A methionine, flanked by an arginine and an alanine, sits in a helical stretch of the sorbose-specific EIIB component of a phosphotransferase system from the Terrabacteria group. This protein was the target for an 89-residue minibinder.

Target sequence: MSVVMARIDNRLLHGIIVTQWAPVSGATRVMVIDDKVAGDEVLKSTMRMARPAGMAVSIISEETALKNFAAGKYDREKVFVIAKEPETMLHLVESGIELPSLIVGGSLVKEGGVQLTQRAYASAENVQSYKALIAHGVKVTAQFVPADKPVSVADLI

Starting binder: DEEVLVKIKYSPNGKKTKLILEVLPEFDLPERVIRIFEYILDLYIDSGDDFTISIRKSDDSIRISVIFNGEETSLRYNLKNKKLEFEED

In silico complex, binder last:
Amino acid sequence: MSVVMARIDNRLLHGIIVTQWAPVSGATRVMVIDDKVAGDEVLKSTMRMARPAGMAVSIISEETALKNFAAGKYDREKVFVIAKEPETMLHLVESGIELPSLIVGGSLVKEGGVQLTQRAYASAENVQSYKALIAHGVKVTAQFVPADKPVSVADLI
Amino acid sequence: DEEVLVKIKYSPNGKKTKLILEVLPEFDLPERVIRIFEYILDLYIDSGDDFTISIRKSDDSIRISVIFNGEETSLRYNLKNKKLEFEED
């Protein structure tokens, strides 16, 4: 199993990832999966500056991530995956990637959405993706920093 | 020779956290460099630890550097072709 931690975060790779989540992940690689950032040289290059000490960084599209996992590129690595939307994580799971758990850290407020925590919302589409992930056996929790008490997302949707 | 244009040390202290951003007005920074600098600040501001950001200029480039947890990471803006240059994965 190459994925050791997965997190939903609308800011992707930023300070609390570097200082709090990466150190407790056990990962050797942090992987940001985001088509917009992967295709924007300014955002991509700038985000790499937030590389956690001693870890490799990938900032890649979903298509590239799926291709690389299928090719076994990360089979001997421990990967911390970060994406903005649960749909990205669902696509990984549907492709056969094992994802034992998913942490919902932060998301933008969306009209008509369900609030999961003070910092995390789920649109109706997000809720369907979280339900599908749970049905695949993924444990989905909401938690902003490791010191927070995790909340089961199944209880909130 | 690189000329230091901006150097900011950010020190969160639990009771008072100050972000001091001063760009010396006599230096003509490209807007793209200013936006990158602001984006880097946003990436590190919630880290909870000290960091230093500097902007240095040479004849052909602007270097933006971050020092965090004893490690330095830099990216370079090439003034001739206006492209960012960064280390490969």

All structures and binding changes here were computed by a structure prediction model, and none was measured. Each mutant carried one substitution in the binder and was compared with the working design, the best sequence up to that point.

## Mutant 1: Ile64 to Glu

After Ile64 to Glu, binding was predicted to be worse than that of the starting design. The substitution put a charge in place of a hydrophobic side chain on the binder's third strand. Neither sequence could be placed reliably on the target, so no contact explained the decline.

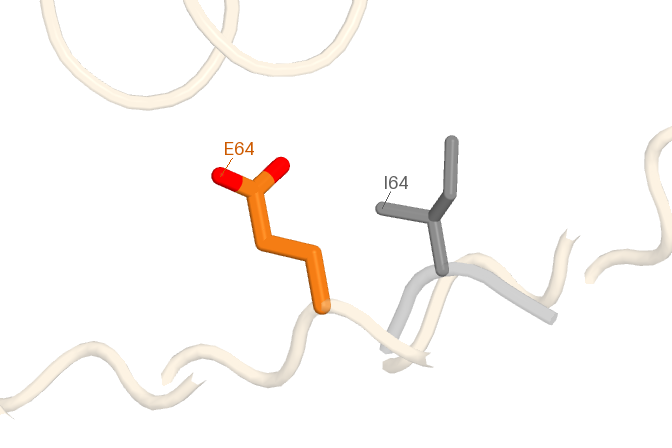
Ile64 to Glu, with the old side chain gray and the new one orange; target residues are blue in close-ups, but none is near enough to appear here. Here and below, any dashes link polar atoms that lie close in one sampled model; the discussion ignores those that don't recur across predictions.

## Mutant 2: Leu43 to Pro

With Leu43 to Pro, the modelled association with the target seemed to deteriorate. The docking remained uncertain. Proline lacks a backbone NH to donate a hydrogen bond, so it may have disturbed the binder's first helix, where this residue sat.

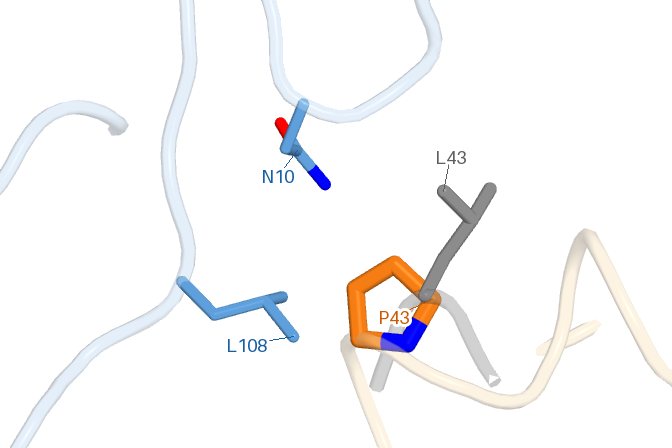
Leu43 to Pro near target Asn10 and Leu108, with the old binder superimposed on the new pose.

## Mutant 3: Asp42 to Val

With Asp42 to Val in place, the binder was predicted to underperform the working design. The first helix lost a negative charge and gained a branched residue that favors helices poorly. Without a dependable pose, neither effect could be tied to the result.

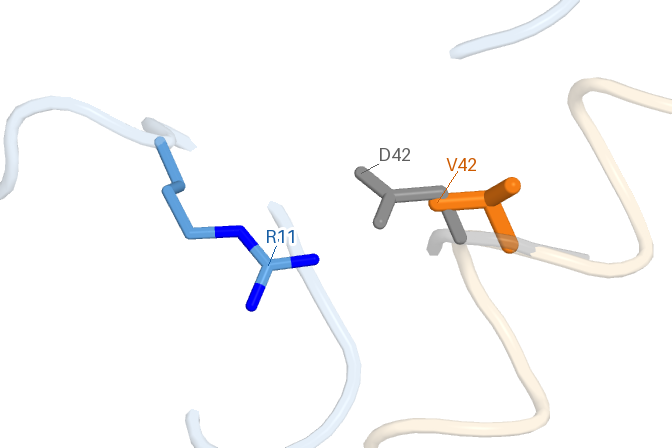
Asp42 to Val, shown with target Arg11.

## Mutant 4: Leu43 to Gln

For the Leu43 to Gln mutant, the computed interaction with the target suffered. The pose was again unresolved. Glutamine suits a helix, so the declines with both proline and glutamine hinted that leucine's hydrophobic bulk mattered here.

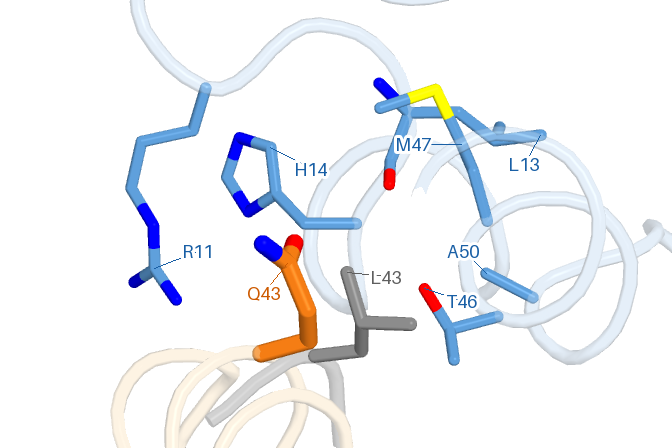
Leu43 to Gln, shown with target Arg11, Leu13, His14, Thr46, Met47 and Ala50.

## Mutant 5: Glu71 to Arg

Glu71 to Arg greatly improved predicted affinity for the target. Where the glutamate version had no reliable placement, the binder now settled into a defined pose, with Arg71, on its fourth strand, hydrogen bonding to the backbone of target Arg51.

This also brought like charges close together, so simple charge pairing could not explain the gain. Arginine's long reach to the backbone may have helped fix the orientation. This mutant became the working design.

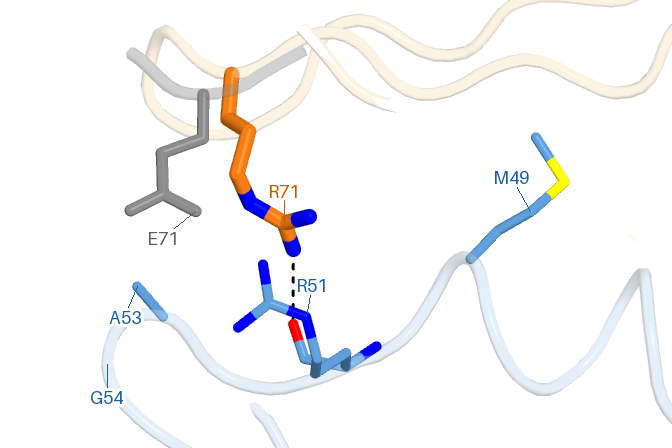
Glu71 to Arg, shown with target Met49, Arg51, Ala53 and Gly54.

## Mutant 6: Leu75 to Met

Binding after Leu75 to Met was predicted to fall below that of the working design. Leu75, also on the fourth strand, had rested against target Ser45, Thr46 and Met49. Methionine kept Thr46 and Met49 but lost Ser45, suggesting that its flexible, unbranched chain covered this helical surface less well.

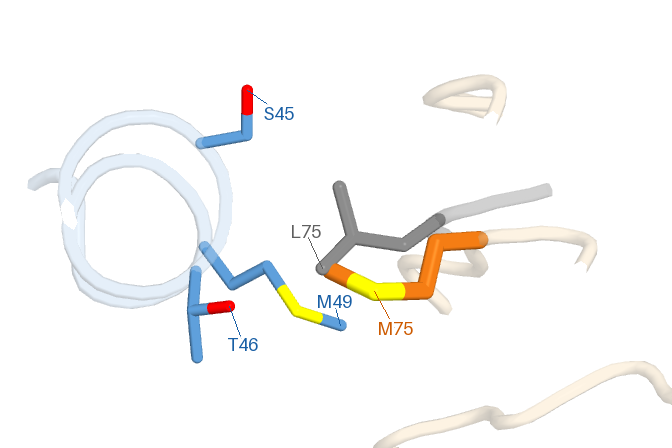
Leu75 to Met, shown with target Ser45, Thr46 and Met49.

## Mutant 7: Leu75 to Val

With Leu75 to Val, the association seemed to weaken in the model. Valine, probably too short, made no lasting contact with the patch that leucine had covered. Elsewhere, binder Ile40 reached target Thr46 and binder Phe86 traded target Arg48 for Ser45, while binder Arg32 and Val66 left target Val42 and Met49, respectively.

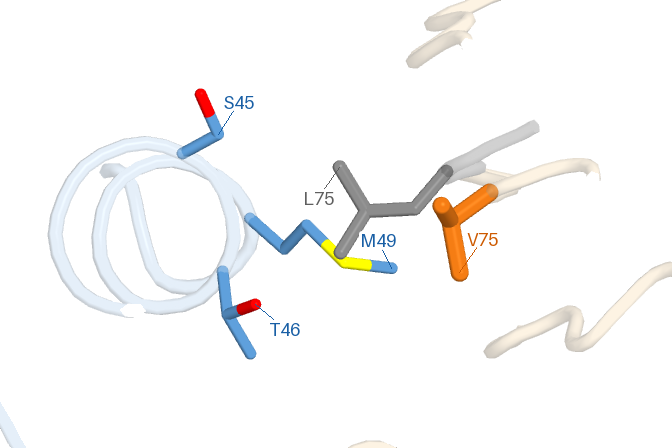
Leu75 to Val, shown with target Ser45, Thr46 and Met49.

## Mutant 8: Tyr44 to Phe

With Tyr44 to Phe in place, the binder was predicted to outbind the working design by a wide margin. Tyr44, on the first helix, had packed against target Ala50 and hydrogen bonded to the backbone of target Met49. Phenylalanine kept only the packing.

Burying a hydroxyl means stripping away its water, and this hydrogen bond may not have repaid that cost. The substitution was carried forward alongside Arg71.

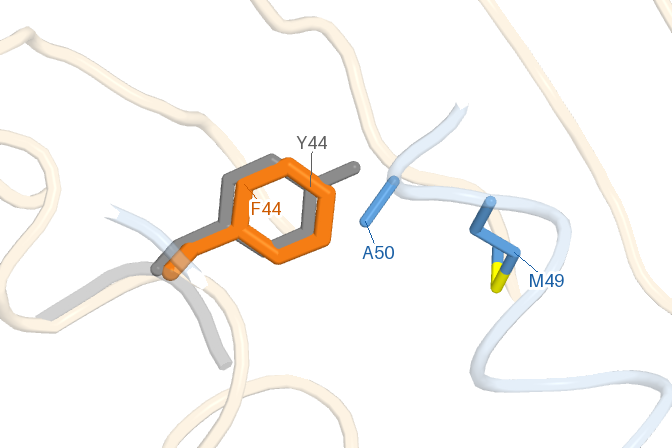
Tyr44 to Phe, shown with target Met49 and Ala50.

## Mutant 9: Phe86 to Tyr

In the Phe86 to Tyr mutant, the predicted interaction was essentially unaffected. Either ring on the binder's fifth strand lay against target Arg48 and Met49. Tyrosine added a hydrogen bond to the Arg48 backbone without evident benefit, and Phe86 stayed.

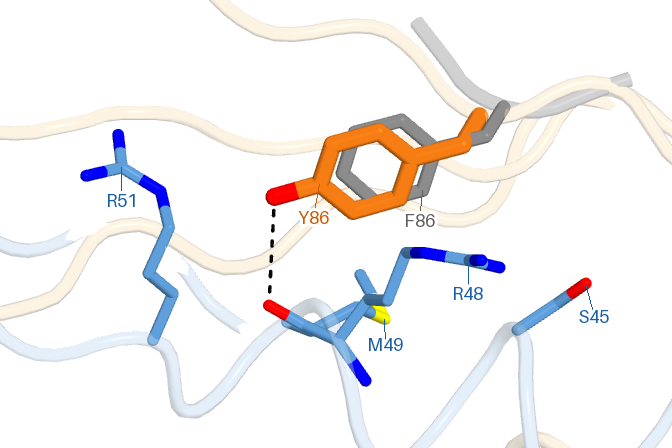
Phe86 to Tyr, shown with target Ser45, Arg48, Met49 and Arg51.

## Mutant 10: Ser47 to His

Ser47 to His sharply weakened predicted affinity. Ser47, in a binder loop, had nestled against target Gly15 and made a backbone hydrogen bond to target Thr19. Histidine kept only the Gly15 contact, and neighboring binder Asp46 lost its hydrogen bonds to target His14 and the Gly15 backbone.

The larger ring probably displaced the loop. New contacts, from binder Ile40 to target Thr46 and a salt bridge from binder Asp42 to target Arg11, did not compensate.

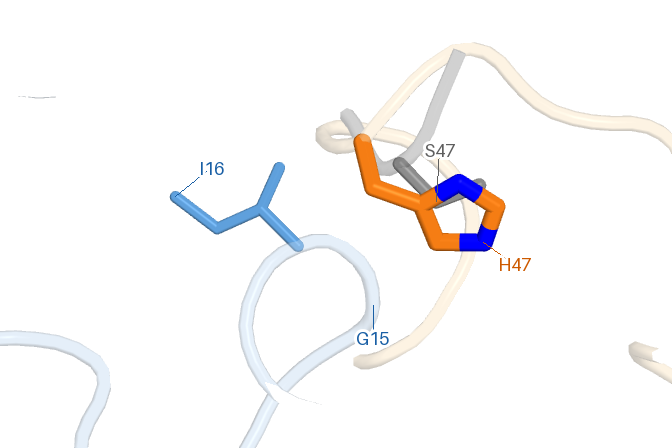
Ser47 to His near target Gly15 and Ile16, with the old binder superimposed on the new pose.

## Mutant 11: Arg71 to Tyr

After Arg71 to Tyr, computed binding was poorer than that of the working design. By this stage Arg71 lay near target Arg51 without the earlier hydrogen bond. Tyrosine removed that like-charge pairing and packed on target Ala53, so the contacts left the decline unexplained.

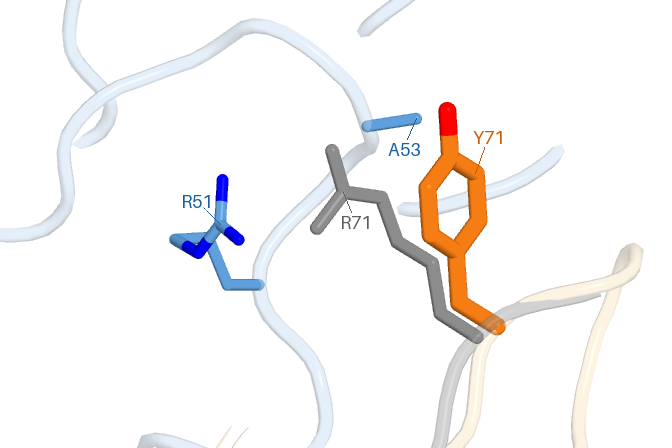
Arg71 to Tyr, shown with target Arg51 and Ala53.

## Mutant 12: Leu75 to Trp

With Leu75 to Trp, the predicted association deteriorated severely. Tryptophan packed on target Val42 and Ser45 and hydrogen bonded to Thr46, but gave up leucine's contact with Met49.

Binder Phe68 and Phe86 picked up target Ala50 and Ser45, respectively, while binder Arg32 left target Val42 and binder Asp46 lost its bonds to target His14 and Gly15. The bulky ring seemed to have shifted the wider interface.

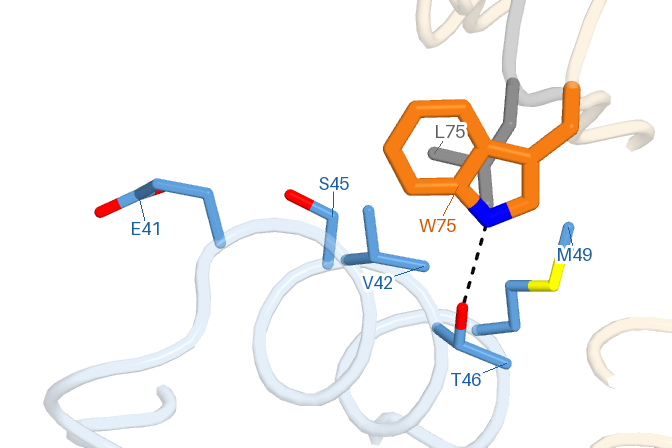
Leu75 to Trp, shown with target Glu41, Val42, Ser45, Thr46 and Met49.

## Mutant 13: Ile36 to Phe

With Ile36 to Phe in place, the binder was expected to fall far short of the working design. Ile36, on the first helix, had touched only target Val42, whereas phenylalanine also reached target Leu43 and Thr46.

Binder Ile40 and Phe86 gained target Thr46 and Ser45, but binder Arg32, Val66 and Leu75 lost target Val42, Met49 and Ser45, respectively. The ring may have acted as a wedge, adding local contact at its neighbors' expense.

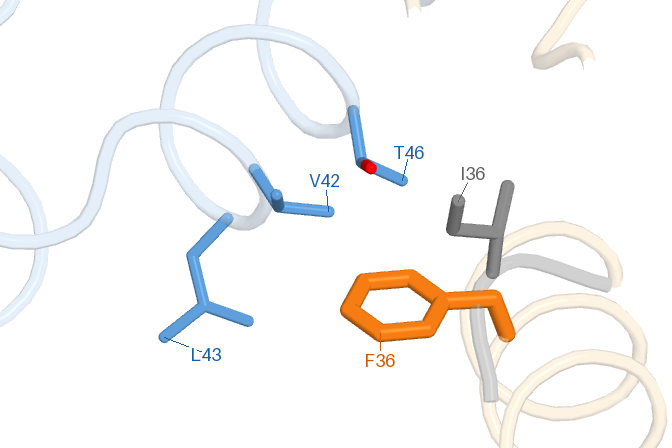
Ile36 to Phe, shown with target Val42, Leu43 and Thr46.

## Mutant 14: Tyr39 to Leu

In the Tyr39 to Leu mutant, the modelled interaction benefited. Tyr39, on the first helix, had covered target Val42, Leu43 and Thr46, and leucine kept the latter two. Binder Arg35 took over Val42, binder Arg32 formed a salt bridge with target Glu41, and binder Leu43 reached target Ala50.

The smaller side chain probably let the helix seat more closely. This mutant became the working design.

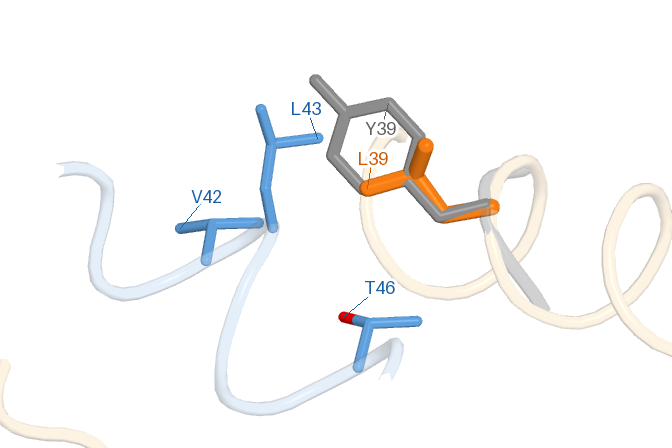
Tyr39 to Leu, shown with target Val42, Leu43 and Thr46.

## Mutant 15: Leu75 to Val

Leu75 to Val, now alongside Phe44 and Leu39, again weakened predicted affinity. Valine reached target Met49 this time but missed Ser45 and Thr46. Binder Arg32 also lost its packing on target Val42, as did binder Leu84 on target Glu41. Valine still appeared too short for the patch.

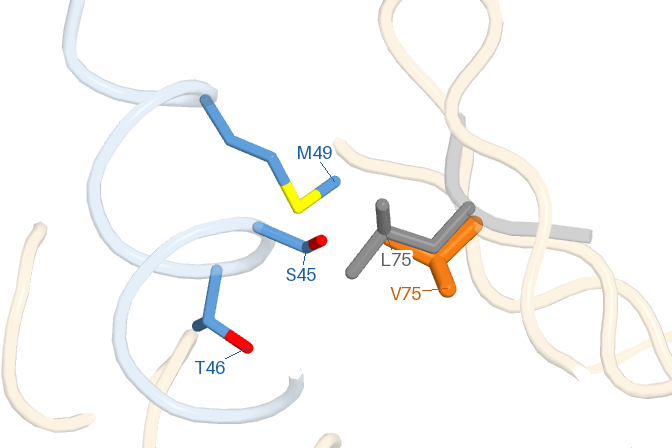
Leu75 to Val, shown with target Ser45, Thr46 and Met49.

## Mutant 16: Phe86 to Tyr

Binding after Phe86 to Tyr was predicted to be on par with that of the working design. Both rings packed on target Arg48 and Met49, and this time the hydroxyl made no hydrogen bond to the target. The ring seemed to be what counted, and Phe86 was retained.

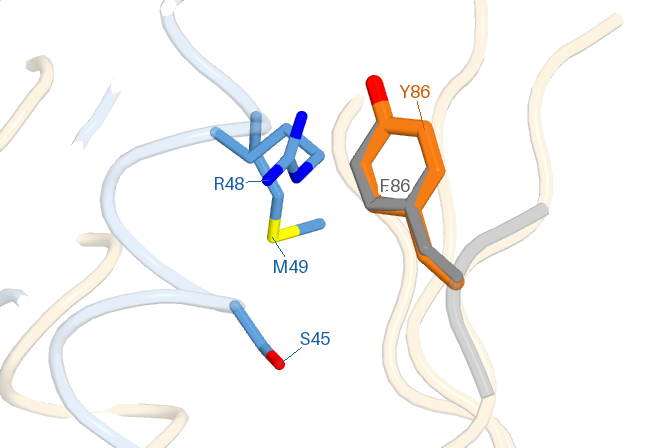
Phe86 to Tyr, shown with target Ser45, Arg48 and Met49.

## The final design

The best design overall was mutant 14, which combined Glu71 to Arg, Tyr44 to Phe and Tyr39 to Leu. It had a confidently modelled interface and was predicted to bind far better than the starting design.

Final binder: DEEVLVKIKYSPNGKKTKLILEVLPEFDLPERVIRIFELILDLFIDSGDDFTISIRKSDDSIRISVIFNGRETSLRYNLKNKKLEFEED

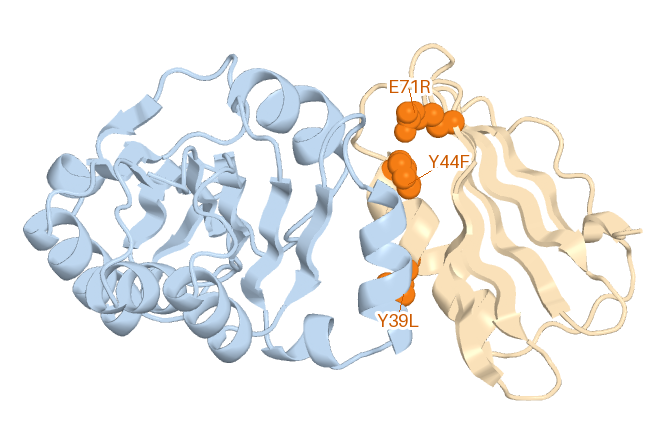
The final complex, with the target pale blue, the binder pale orange and the side chains that differ from the start as orange spheres.

## What this target wants from a binder

The predictions favored close-fitting hydrophobic side chains along the target helix from Val42 to Ala50. Target Met49 was the hub, surrounded by binder Ile40, Val66, Thr73, Leu75 and Phe86. On the binder, position 75 did best with leucine, which spanned target Ser45, Thr46 and Met49. Leucine was also preferred at 39 and 43, phenylalanine at 44, and either phenylalanine or tyrosine at 86.

Polar contacts bordered this core in the final model. Binder Asp42 and Asp46 paired with target Arg11, while Asp46 and the small Ser47 held the region around target His14, Gly15 and Thr19. Binder Arg32, Arg35 and Glu88 formed salt bridges with target Glu41, Asp40 and Arg51, though these were never tested by substitution. Arginine was favored at binder position 71 despite the nearby positive charge.

The predictions argued against large rings at binder positions 36, 39, 47 and 75, a shorter or unbranched chain at 75, and a hydroxyl on the ring at 44. An extra contact or hydrogen bond was no guarantee of a gain, and the largest computed losses came where added bulk was accompanied by broken contacts elsewhere.